# A nanobody against a DUF2442 protein

A leucine on one of the target's helices sits amid a cluster of nonpolar side chains from the starting binder. The target is a DUF2442 domain-containing protein from Bacteroidota, and the binder is a 116-residue nanobody.

Target sequence: MNTSTNRFDALESLIHEEGLRIEAIDVHPEMDLLLVILNTKTILRQKISDYPSLHGATKEKLMNYEFIGKGTGIHWPDLDEDLSLKGFLRDELRNMVNSKKQKAA

Starting nanobody: QLQLVESGGGLVQAGGSMRLSCAASGSIIRDIIGWHRQAPGKQRELVAAILFDITASDDSVKGRFTISRDNTKNTVYLQMNSLKVEDTAVYYCARKSLSGEEFSYWGQGTQVTVSS

Predicted starting complex, target first:
């Protein structure tokens, strides 16, 4: 049960109004790596293999992407896959909490 | 300079509940706030984190621990239910910016002791 749903909605609106967005991505299937670069220059480091529709795709198909909106998501027409900025942030947080390498350093 | 102060720890019997507080001296709205714990002889581990309205918990505490925040008080909470002896540890909150910096601004921690 959420204890303050209206407050979280307000925070999401504030994030949107401040314009947090995906500015660029880099795809390196040979390294199993998707870099999601935000307009704040934060880099979210993702594994391509964590996304079934992207896993095993050729670099040519992975390079054929479009930004949704002004950077709130990414669409891959050849792979019929959409991934959102909020989803990338959620995955980053989940990976951080469950990573054995991410300790107090 | 940002300061985080943990409170709310103590002694509790197994099966009990406890809520920890992490009070911030400044705004933490745009930051990842993580609750970490360190048991004797073990490495410090991140058990729960919050960013905006997005939360995540380690599998070992999922369903028992809930992280939340109250922005009017600049405070992040860890609600711990169904406590087990293995949850005994010093609990720390720390902050990490979206820029990819490491967790920082560690406080002194708050001891949680779960007795059987």
């Amino acid at each position: 049960m959420n204890t303050s749903t209206n407050r979280f909605d307000a925070l999401e609106s504030l994030i949107h109004e401040e314009g947090l967005r995906i500015e660029a991505i880099d795809v390196h299937p040979e390294m199993d790596l998707l870099l999601v670069i935000l307009n704040t220059k934060t880099i979210l480091r993702q594994k391509i293999s964590d996304y079934p529709s992207l896993h095993g795709a050729t670099k040519e198909k992975l390079m054929n992407y479009e930004f949704i909106g002004k950077g709130t998501g990414i669409h891959w027409p050849d792979l019929d896959e959409d991934l959102s900025l909020k989803g990338f942030l959620r995955d980053e947080l989940r990976n951080m909490v469950n990573s054995k390498k991410q300790k107090a350093a | 300079q940002l300061q985080l102060v943990e409170s709310g720890g103590g002694l509790v019997q197994a099966g009990g509940s406890m809520r920890l507080s992490c009070a911030a001296s400044g705004s933490i709205i745009r930051d990842i706030i993580g609750w970490h714990r360190q048991a004797p002889g073990k490495q410090r581990e991140l058990v729960a984190a919050i960013l905006f309205d997005i939360t995540a918990s380690d599998d070992s505490v999922k369903g028992r621990f809930t992280i939340s925040r109250d922005n009017t008080k600049n405070t992040v909470y860890l609600q711990m239910n169904s406590l087990k002896v293995e949850d005994t540890a010093v609990y720390y909150c720390a902050r990490k910016s979206l820029s990819g910096e490491e967790f920082s601004y560690w406080g002194q921690g708050t001891q949680v002791t779960v007795s059987s």

That leucine is target Leu93, met by binder Ile32 in the CDR1 loop and Ala49, Leu51, Ile54 and Ala56 in CDR2. The CDR3 loop reaches target Thr42 and Met96. Numbering is sequential along each chain, and residues belong to the binder unless marked as the target's.

All structures and effects here come from computation, and none from experiment. Each variant is built on and compared with the baseline, the best design so far.

## CDR2 and CDR1 along the helices

Problem: Does the variant with Ile54 to Leu and Ser57 to Tyr bind less or more avidly than the baseline?

Solution: About equally avidly, by prediction. Leu54 keeps target Leu89 and Arg90 but trades Lys86 and Leu93 for Leu11, while Tyr57, like serine, only grazes target Val97. Arg30 loses its salt bridge to target Glu18. Gains and losses may offset each other, and the baseline stands.

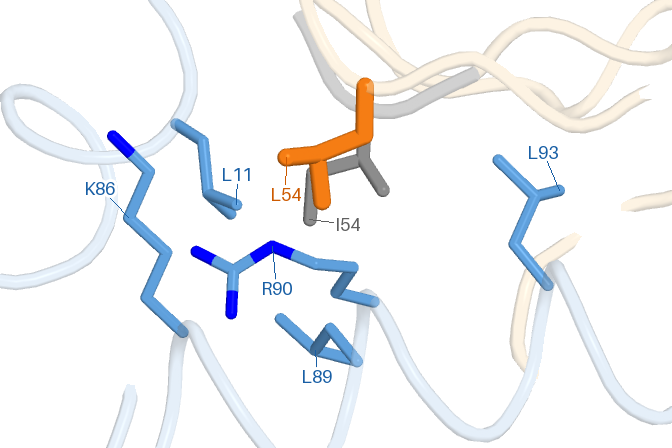
Ile54 to Leu, with the old side chain gray, the new one orange, and target Leu11, Lys86, Leu89, Arg90 and Leu93 blue. Here and below, any dashes link polar atoms that lie close in one sampled model; some don't hold up in repeat predictions, and the text doesn't count them.

Problem: State how Arg30 to Lys with Ile33 to Val alters the interaction.

Solution: The predicted interaction is enhanced, and both mutations enter the baseline. Lys30 rests against target Glu18 without arginine's salt bridge, and position 33 makes no lasting contact before or after. Ile29 gains target Leu14 and Glu18, and Phe52 also reaches that glutamate. The loops may settle more closely on this helix, though neither mutation can be credited alone.

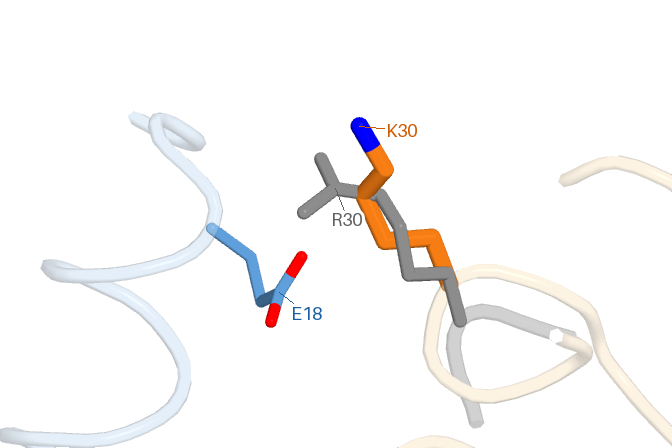
Arg30 to Lys beside target Glu18.

## The CDR3 edge and the CDR2 face

Problem: Describe how the Ser99 to Thr variant binds compared with the baseline.

Solution: It is predicted to bind far more weakly. Serine skims target Thr42, and threonine skims Thr40 as well. Elsewhere, Ile29 loses target Leu14 and Glu18, and Leu51 loses target Leu89, although Lys30 gains a salt bridge and Phe52 reaches target Leu11. The local contacts do not explain so large a loss.

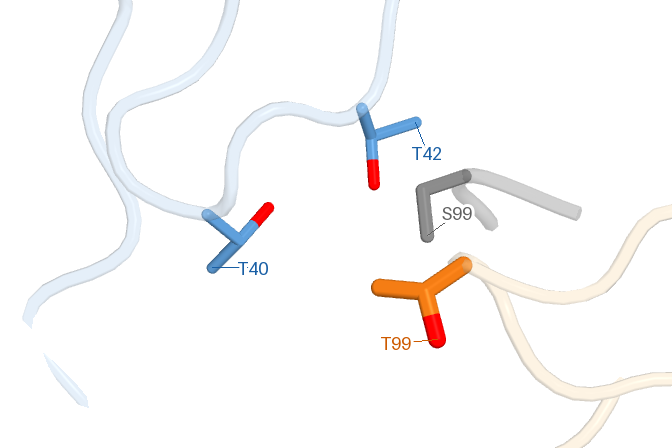
Ser99 to Thr near target Thr40 and Thr42.

Problem: Could you say whether Leu51 to Lys with Ser57 to Tyr is favorable for binding?

Solution: No, the pair is computed to be highly unfavorable. Leu51 lies against target Leu89 and Leu93, whereas Ser57 is peripheral, and the variant cannot be placed reliably on the target. Since Tyr57 is tolerated in an earlier pairing, the likelier cause is a charge introduced among leucines.

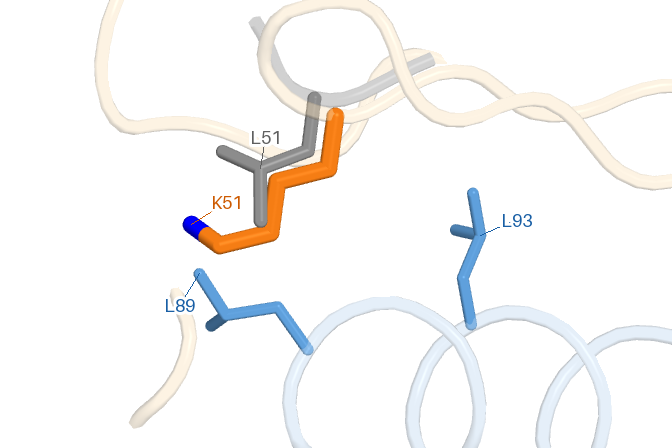
Leu51 to Lys with target Leu89 and Leu93.

Problem: True or false: relative to the baseline, Phe52 to Trp with Thr55 to Phe would favor binding.

Solution: False; it is expected to disfavor binding. Phe52 touches target Leu14, Ile15, Glu18, Leu20 and Leu89, but tryptophan keeps only Leu14 and moves to Ala10 and Leu11. Position 55 still hardly reaches target Leu93. Ile29 loses packing, and Asp59 loses its salt bridge to target Lys101. The larger ring at 52 may fit poorly, but its effect is not isolated.

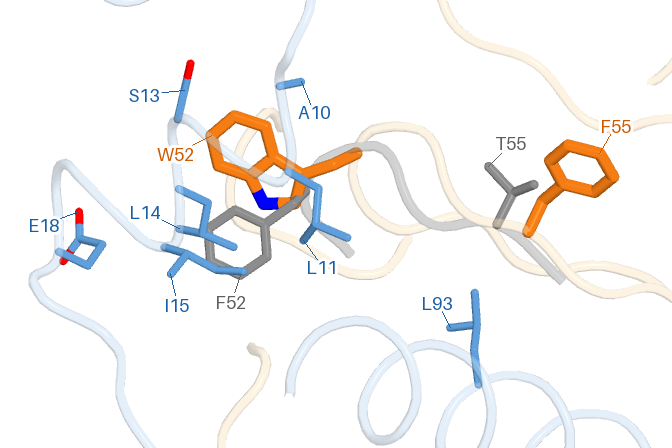
Phe52 to Trp and Thr55 to Phe, with target residues including Leu11, Leu14, Ile15 and Leu93.

Problem: Does Asp53 to Phe render the nanobody less effective at binding?

Solution: No, it is predicted to be more effective, and Phe53 joins the baseline. Aspartate pairs with target Lys86 in the starting design, but by now only brushes target Leu11 and Leu14. Phenylalanine sits against Leu14, and Ile54 picks up target Lys86. A nonpolar ring plausibly suits this leucine surface better than a carboxylate, which prefers water.

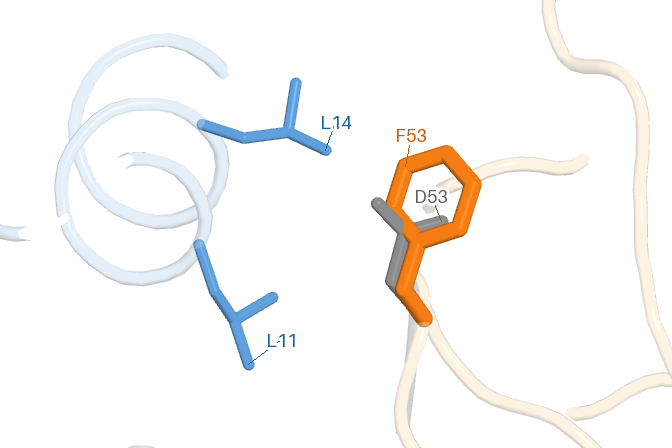
Asp53 to Phe beside target Leu11 and Leu14.

## CDR2 and its neighbors across the helical surface

Problem: Does the Ala56 to Phe variant bind less or more avidly than the baseline?

Solution: Far less avidly, the prediction says. Alanine's methyl group nestles against target Leu93, Arg94 and Val97. With phenylalanine, no dependable binding arrangement emerges, which suggests too little room for a ring so close to the helix.

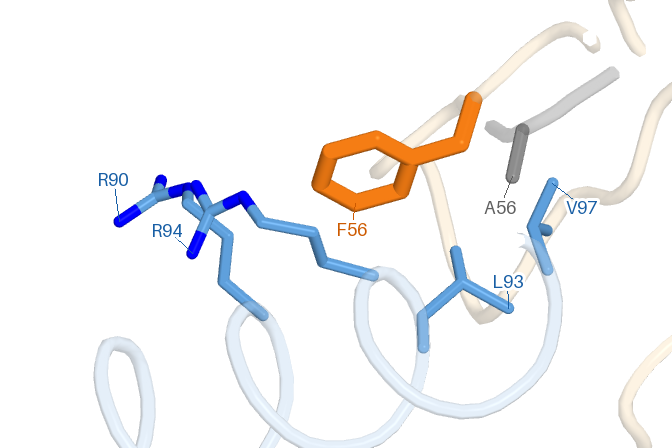
Ala56 to Phe with target Arg90, Leu93, Arg94 and Val97.

Problem: State how Phe52 to His with Ala56 to Tyr alters the interaction.

Solution: The modelled interaction is greatly diminished, and the binder's placement becomes uncertain. Histidine is more polar than the ring that covers target Leu14, Ile15 and Leu20, while tyrosine brings bulk to alanine's place by target Leu93. Either or both could be responsible.

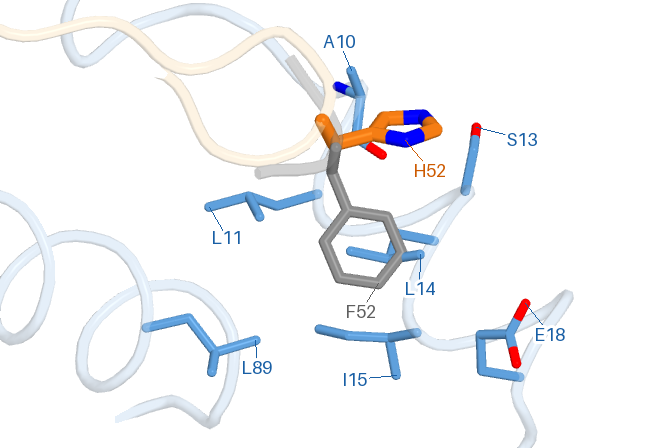
Phe52 to His, with target residues including Leu14, Ile15, Glu18 and Leu89.

Problem: Describe how the variant with Leu51 to Met and Ala56 to Asp binds compared with the baseline.

Solution: It is expected to bind much more weakly. Both original residues lean on target Leu93, and the variant gives no trustworthy complex to inspect. Aspartate may pay for burying its charge near target Val97, and flexible methionine may fit less snugly, but the effects cannot be separated.

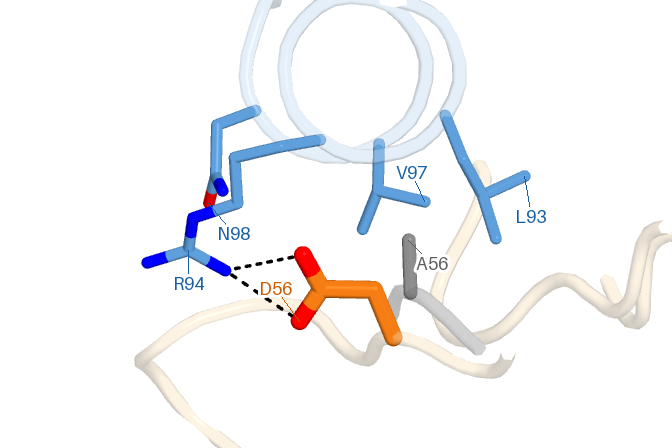
Ala56 to Asp with target Leu93, Arg94, Val97 and Asn98.

Problem: Is Ile29 to His with Phe52 to Ile a favorable change for binding?

Solution: No, it is predicted to be very unfavorable. Ile29 and Phe52 share target Leu14 and Glu18, and replacing both leaves the binding geometry unresolved. Added polarity at 29 and loss of the flat ring at 52 could each disturb the fit to this helix.

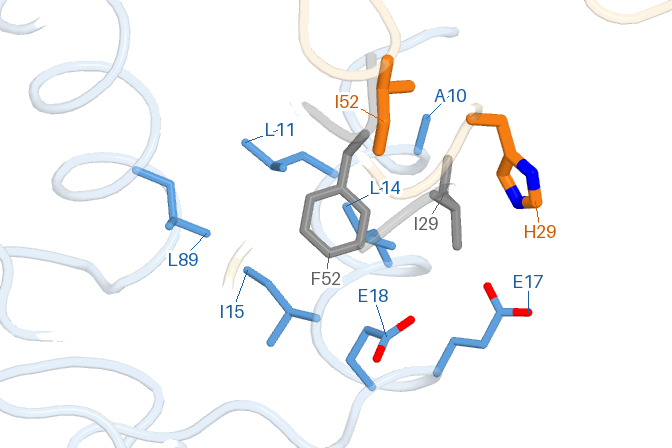
Phe52 to Ile and Ile29 to His, with target residues including Leu14, Ile15, Glu17 and Glu18.

Problem: True or false: relative to the baseline, Ser57 to Gly would favor binding.

Solution: False; computed binding is essentially unaffected, and Ser57 stays. Serine and glycine both make only glancing contact with target Val97 and Asn98, so the hydroxyl group appears to contribute little.

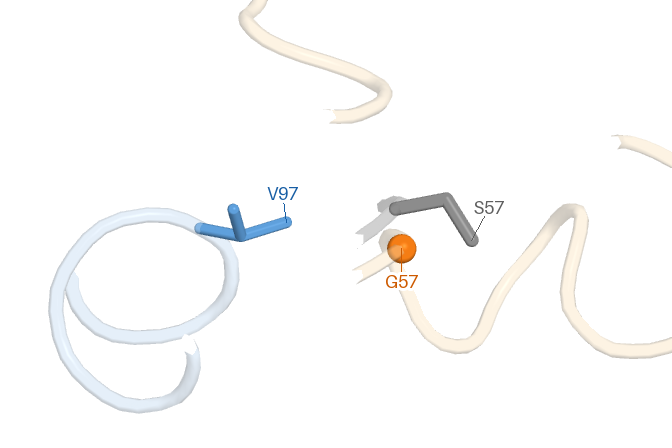
Ser57 to Gly near target Val97.

Problem: Does Lys30 to Arg with Ile54 to Trp render the nanobody less effective at binding?

Solution: Yes, far less effective in the prediction. Arg30 restores the salt bridge to target Glu18. Trp54 keeps target Leu11, Lys86, Leu89 and Arg90, but exchanges Leu93 for Ile15. The bulky ring may sit awkwardly between the helices, although the return to arginine could also contribute.

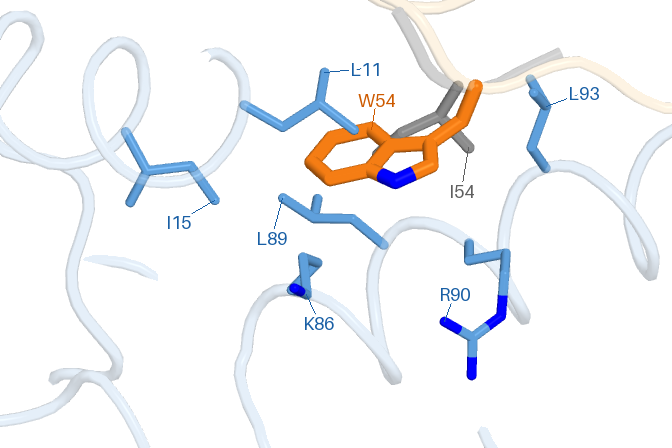
Ile54 to Trp among target Leu11, Ile15, Lys86, Leu89, Arg90 and Leu93.

## Around target Thr42, Leu20 and the adjoining helices

Problem: Does the Ser99 to Phe variant bind less or more avidly than the baseline?

Solution: Much less avidly, as modelled. In this baseline, Ser99 makes a backbone hydrogen bond with target Thr42. Phenylalanine gives that up to lie on target Thr40, and Ile54 loses target Lys86. A small residue may be needed for the loop to approach closely.

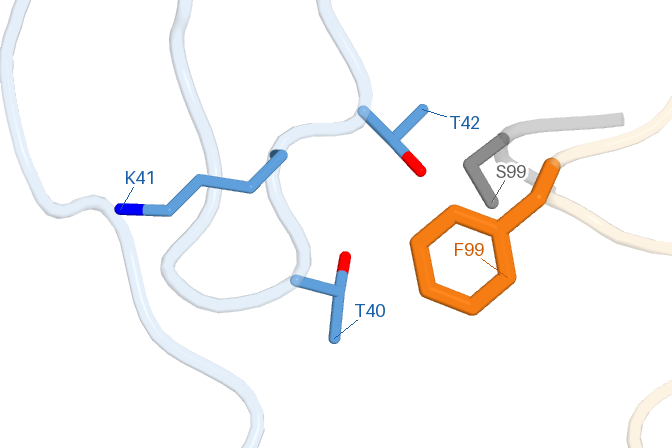
Ser99 to Phe beside target Thr40, Lys41 and Thr42.

Problem: State how Phe52 to Ala alters the interaction.

Solution: The predicted interaction is sharply diminished. Position 52 leaves target Leu14, Ile15, Glu18 and Leu20 for Ala10 and Leu11. Ile29 and Leu51 also lose packing, and new contacts from Lys30 and Phe53 do not compensate. This single mutation suggests that the ring anchors the surrounding loops.

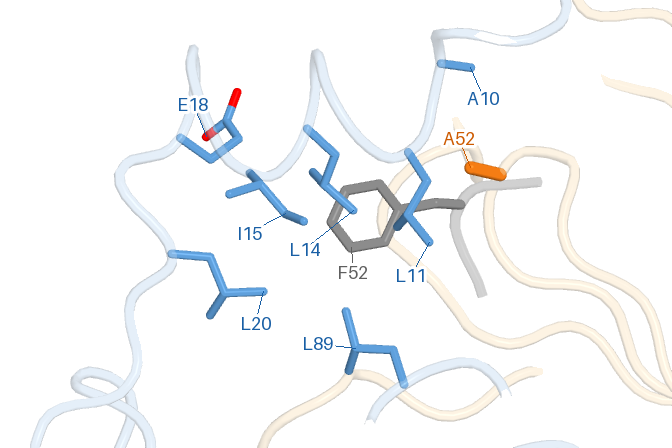
Phe52 to Ala, with target residues including Ala10, Leu11, Leu14, Ile15 and Leu20.

Problem: Describe how the variant with Phe52 to Val and Asp58 to Met binds compared with the baseline.

Solution: It is computed to bind far more weakly. Val52 meets target Ala10, Leu11 and Leu14 but misses Ile15, Glu18 and Leu20, while position 58 stays at the fringe. The whole binder shifts, rearranging the contacts of Ile29, Lys30 and Phe53. Given the alanine result, the missing ring is the likelier cause.

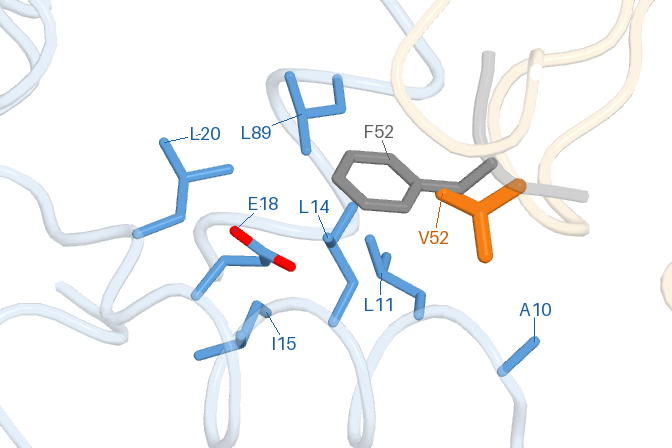
Phe52 to Val, with target residues including Leu11, Leu14, Ile15, Glu18 and Leu20.

Problem: Could you say whether Leu98 to Phe is a favorable change for binding?

Solution: No, the prediction is strongly unfavorable. Leucine touches target Leu20 and Leu89, whereas phenylalanine keeps Leu89 and swaps Leu20 for Leu38 and Thr42. Reaching the target's strands apparently does not make up for leaving its Leu20.

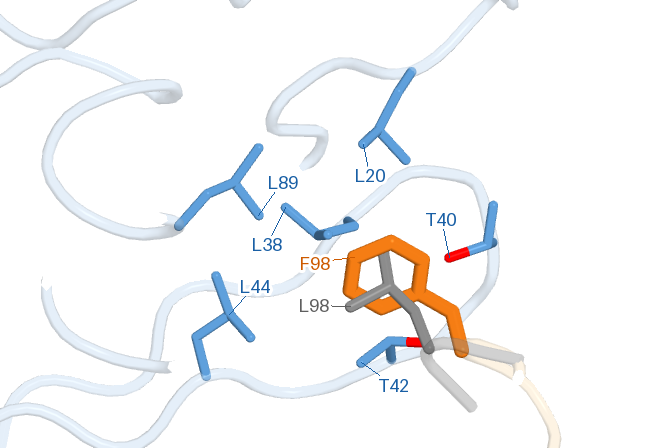
Leu98 to Phe, with target residues including Leu20, Leu38, Thr42 and Leu89.

Problem: True or false: relative to the baseline, Ala56 to Gly with Lys96 to Arg would favor binding.

Solution: False; it is expected to disfavor binding severely, and no convincing bound arrangement is found. Glycine removes the methyl group facing target Leu93, Arg94 and Val97, while arginine alters the side chain lying on target Met96. Either mutation might loosen the fit.

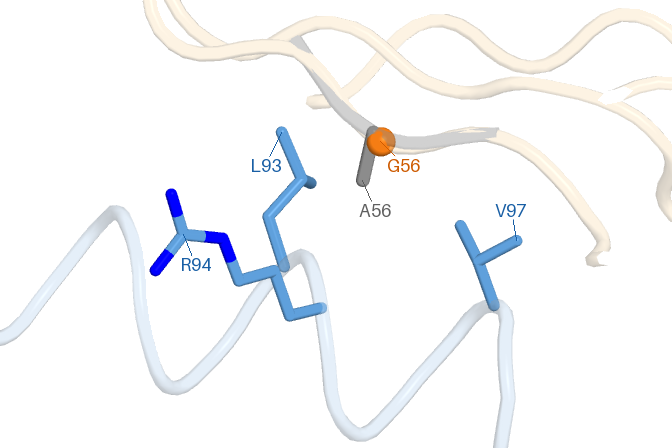
Ala56 to Gly, laid onto the earlier design's pose, with target Leu93, Arg94 and Val97.

Problem: Does Leu98 to Ile render the nanobody less effective at binding?

Solution: Yes, it is predicted to be much less effective. Isoleucine loses target Leu20 and Leu89 and merely grazes Thr42 and Leu44. The two side chains are equal in size, so the position of the branch probably matters.

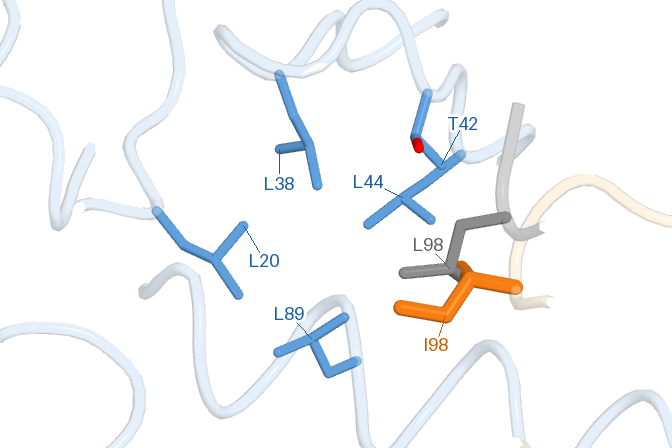
Leu98 to Ile with target Leu20, Leu38, Thr42, Leu44 and Leu89.

## The whole interface

The best design carries Arg30 to Lys, Ile33 to Val and Asp53 to Phe. Its predicted binding is far better than that of the starting nanobody, with moderate confidence in the modelled interface.

Final sequence: QLQLVESGGGLVQAGGSMRLSCAASGSIIKDIVGWHRQAPGKQRELVAAILFFITASDDSVKGRFTISRDNTKNTVYLQMNSLKVEDTAVYYCARKSLSGEEFSYWGQGTQVTVSS

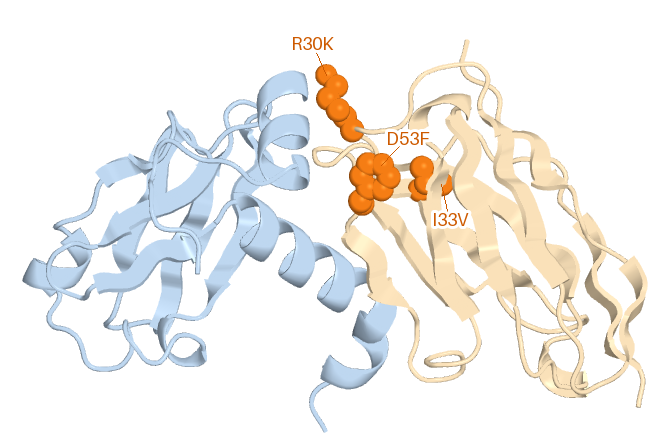
The final complex, with the target pale blue, the binder pale orange and the side chains that differ from the start as orange spheres.

The predictions favor a closely fitted nonpolar surface. On one helix and the loop beyond it, Ile29, Phe52 and Phe53 together cover target Leu14, Ile15, Glu18 and Leu20, and every variant replacing Phe52 fares worse. On the other helix, aliphatic Leu51 and Ile54 and small Ala56 gather around target Leu93. In CDR3, leucine is preferred at 98, spanning target Leu20 and Leu89, and small serine at 99.

Ile32, Leu46, Lys96 and Phe103 cover target Met96, while Glu45 and Asp59 pair with target Lys100 and Lys101, though none of these is tested alone. Lys30 and Val33 are favored as a pair, and position 57 appears tolerant.

The predictions argue against added bulk at 56 or 99, a different shape at 52 or 98 and, less certainly, charge at 51 or 56. A salt bridge to target Glu18 appears in several poorer variants, so it seems a poor exchange for well-fitted packing.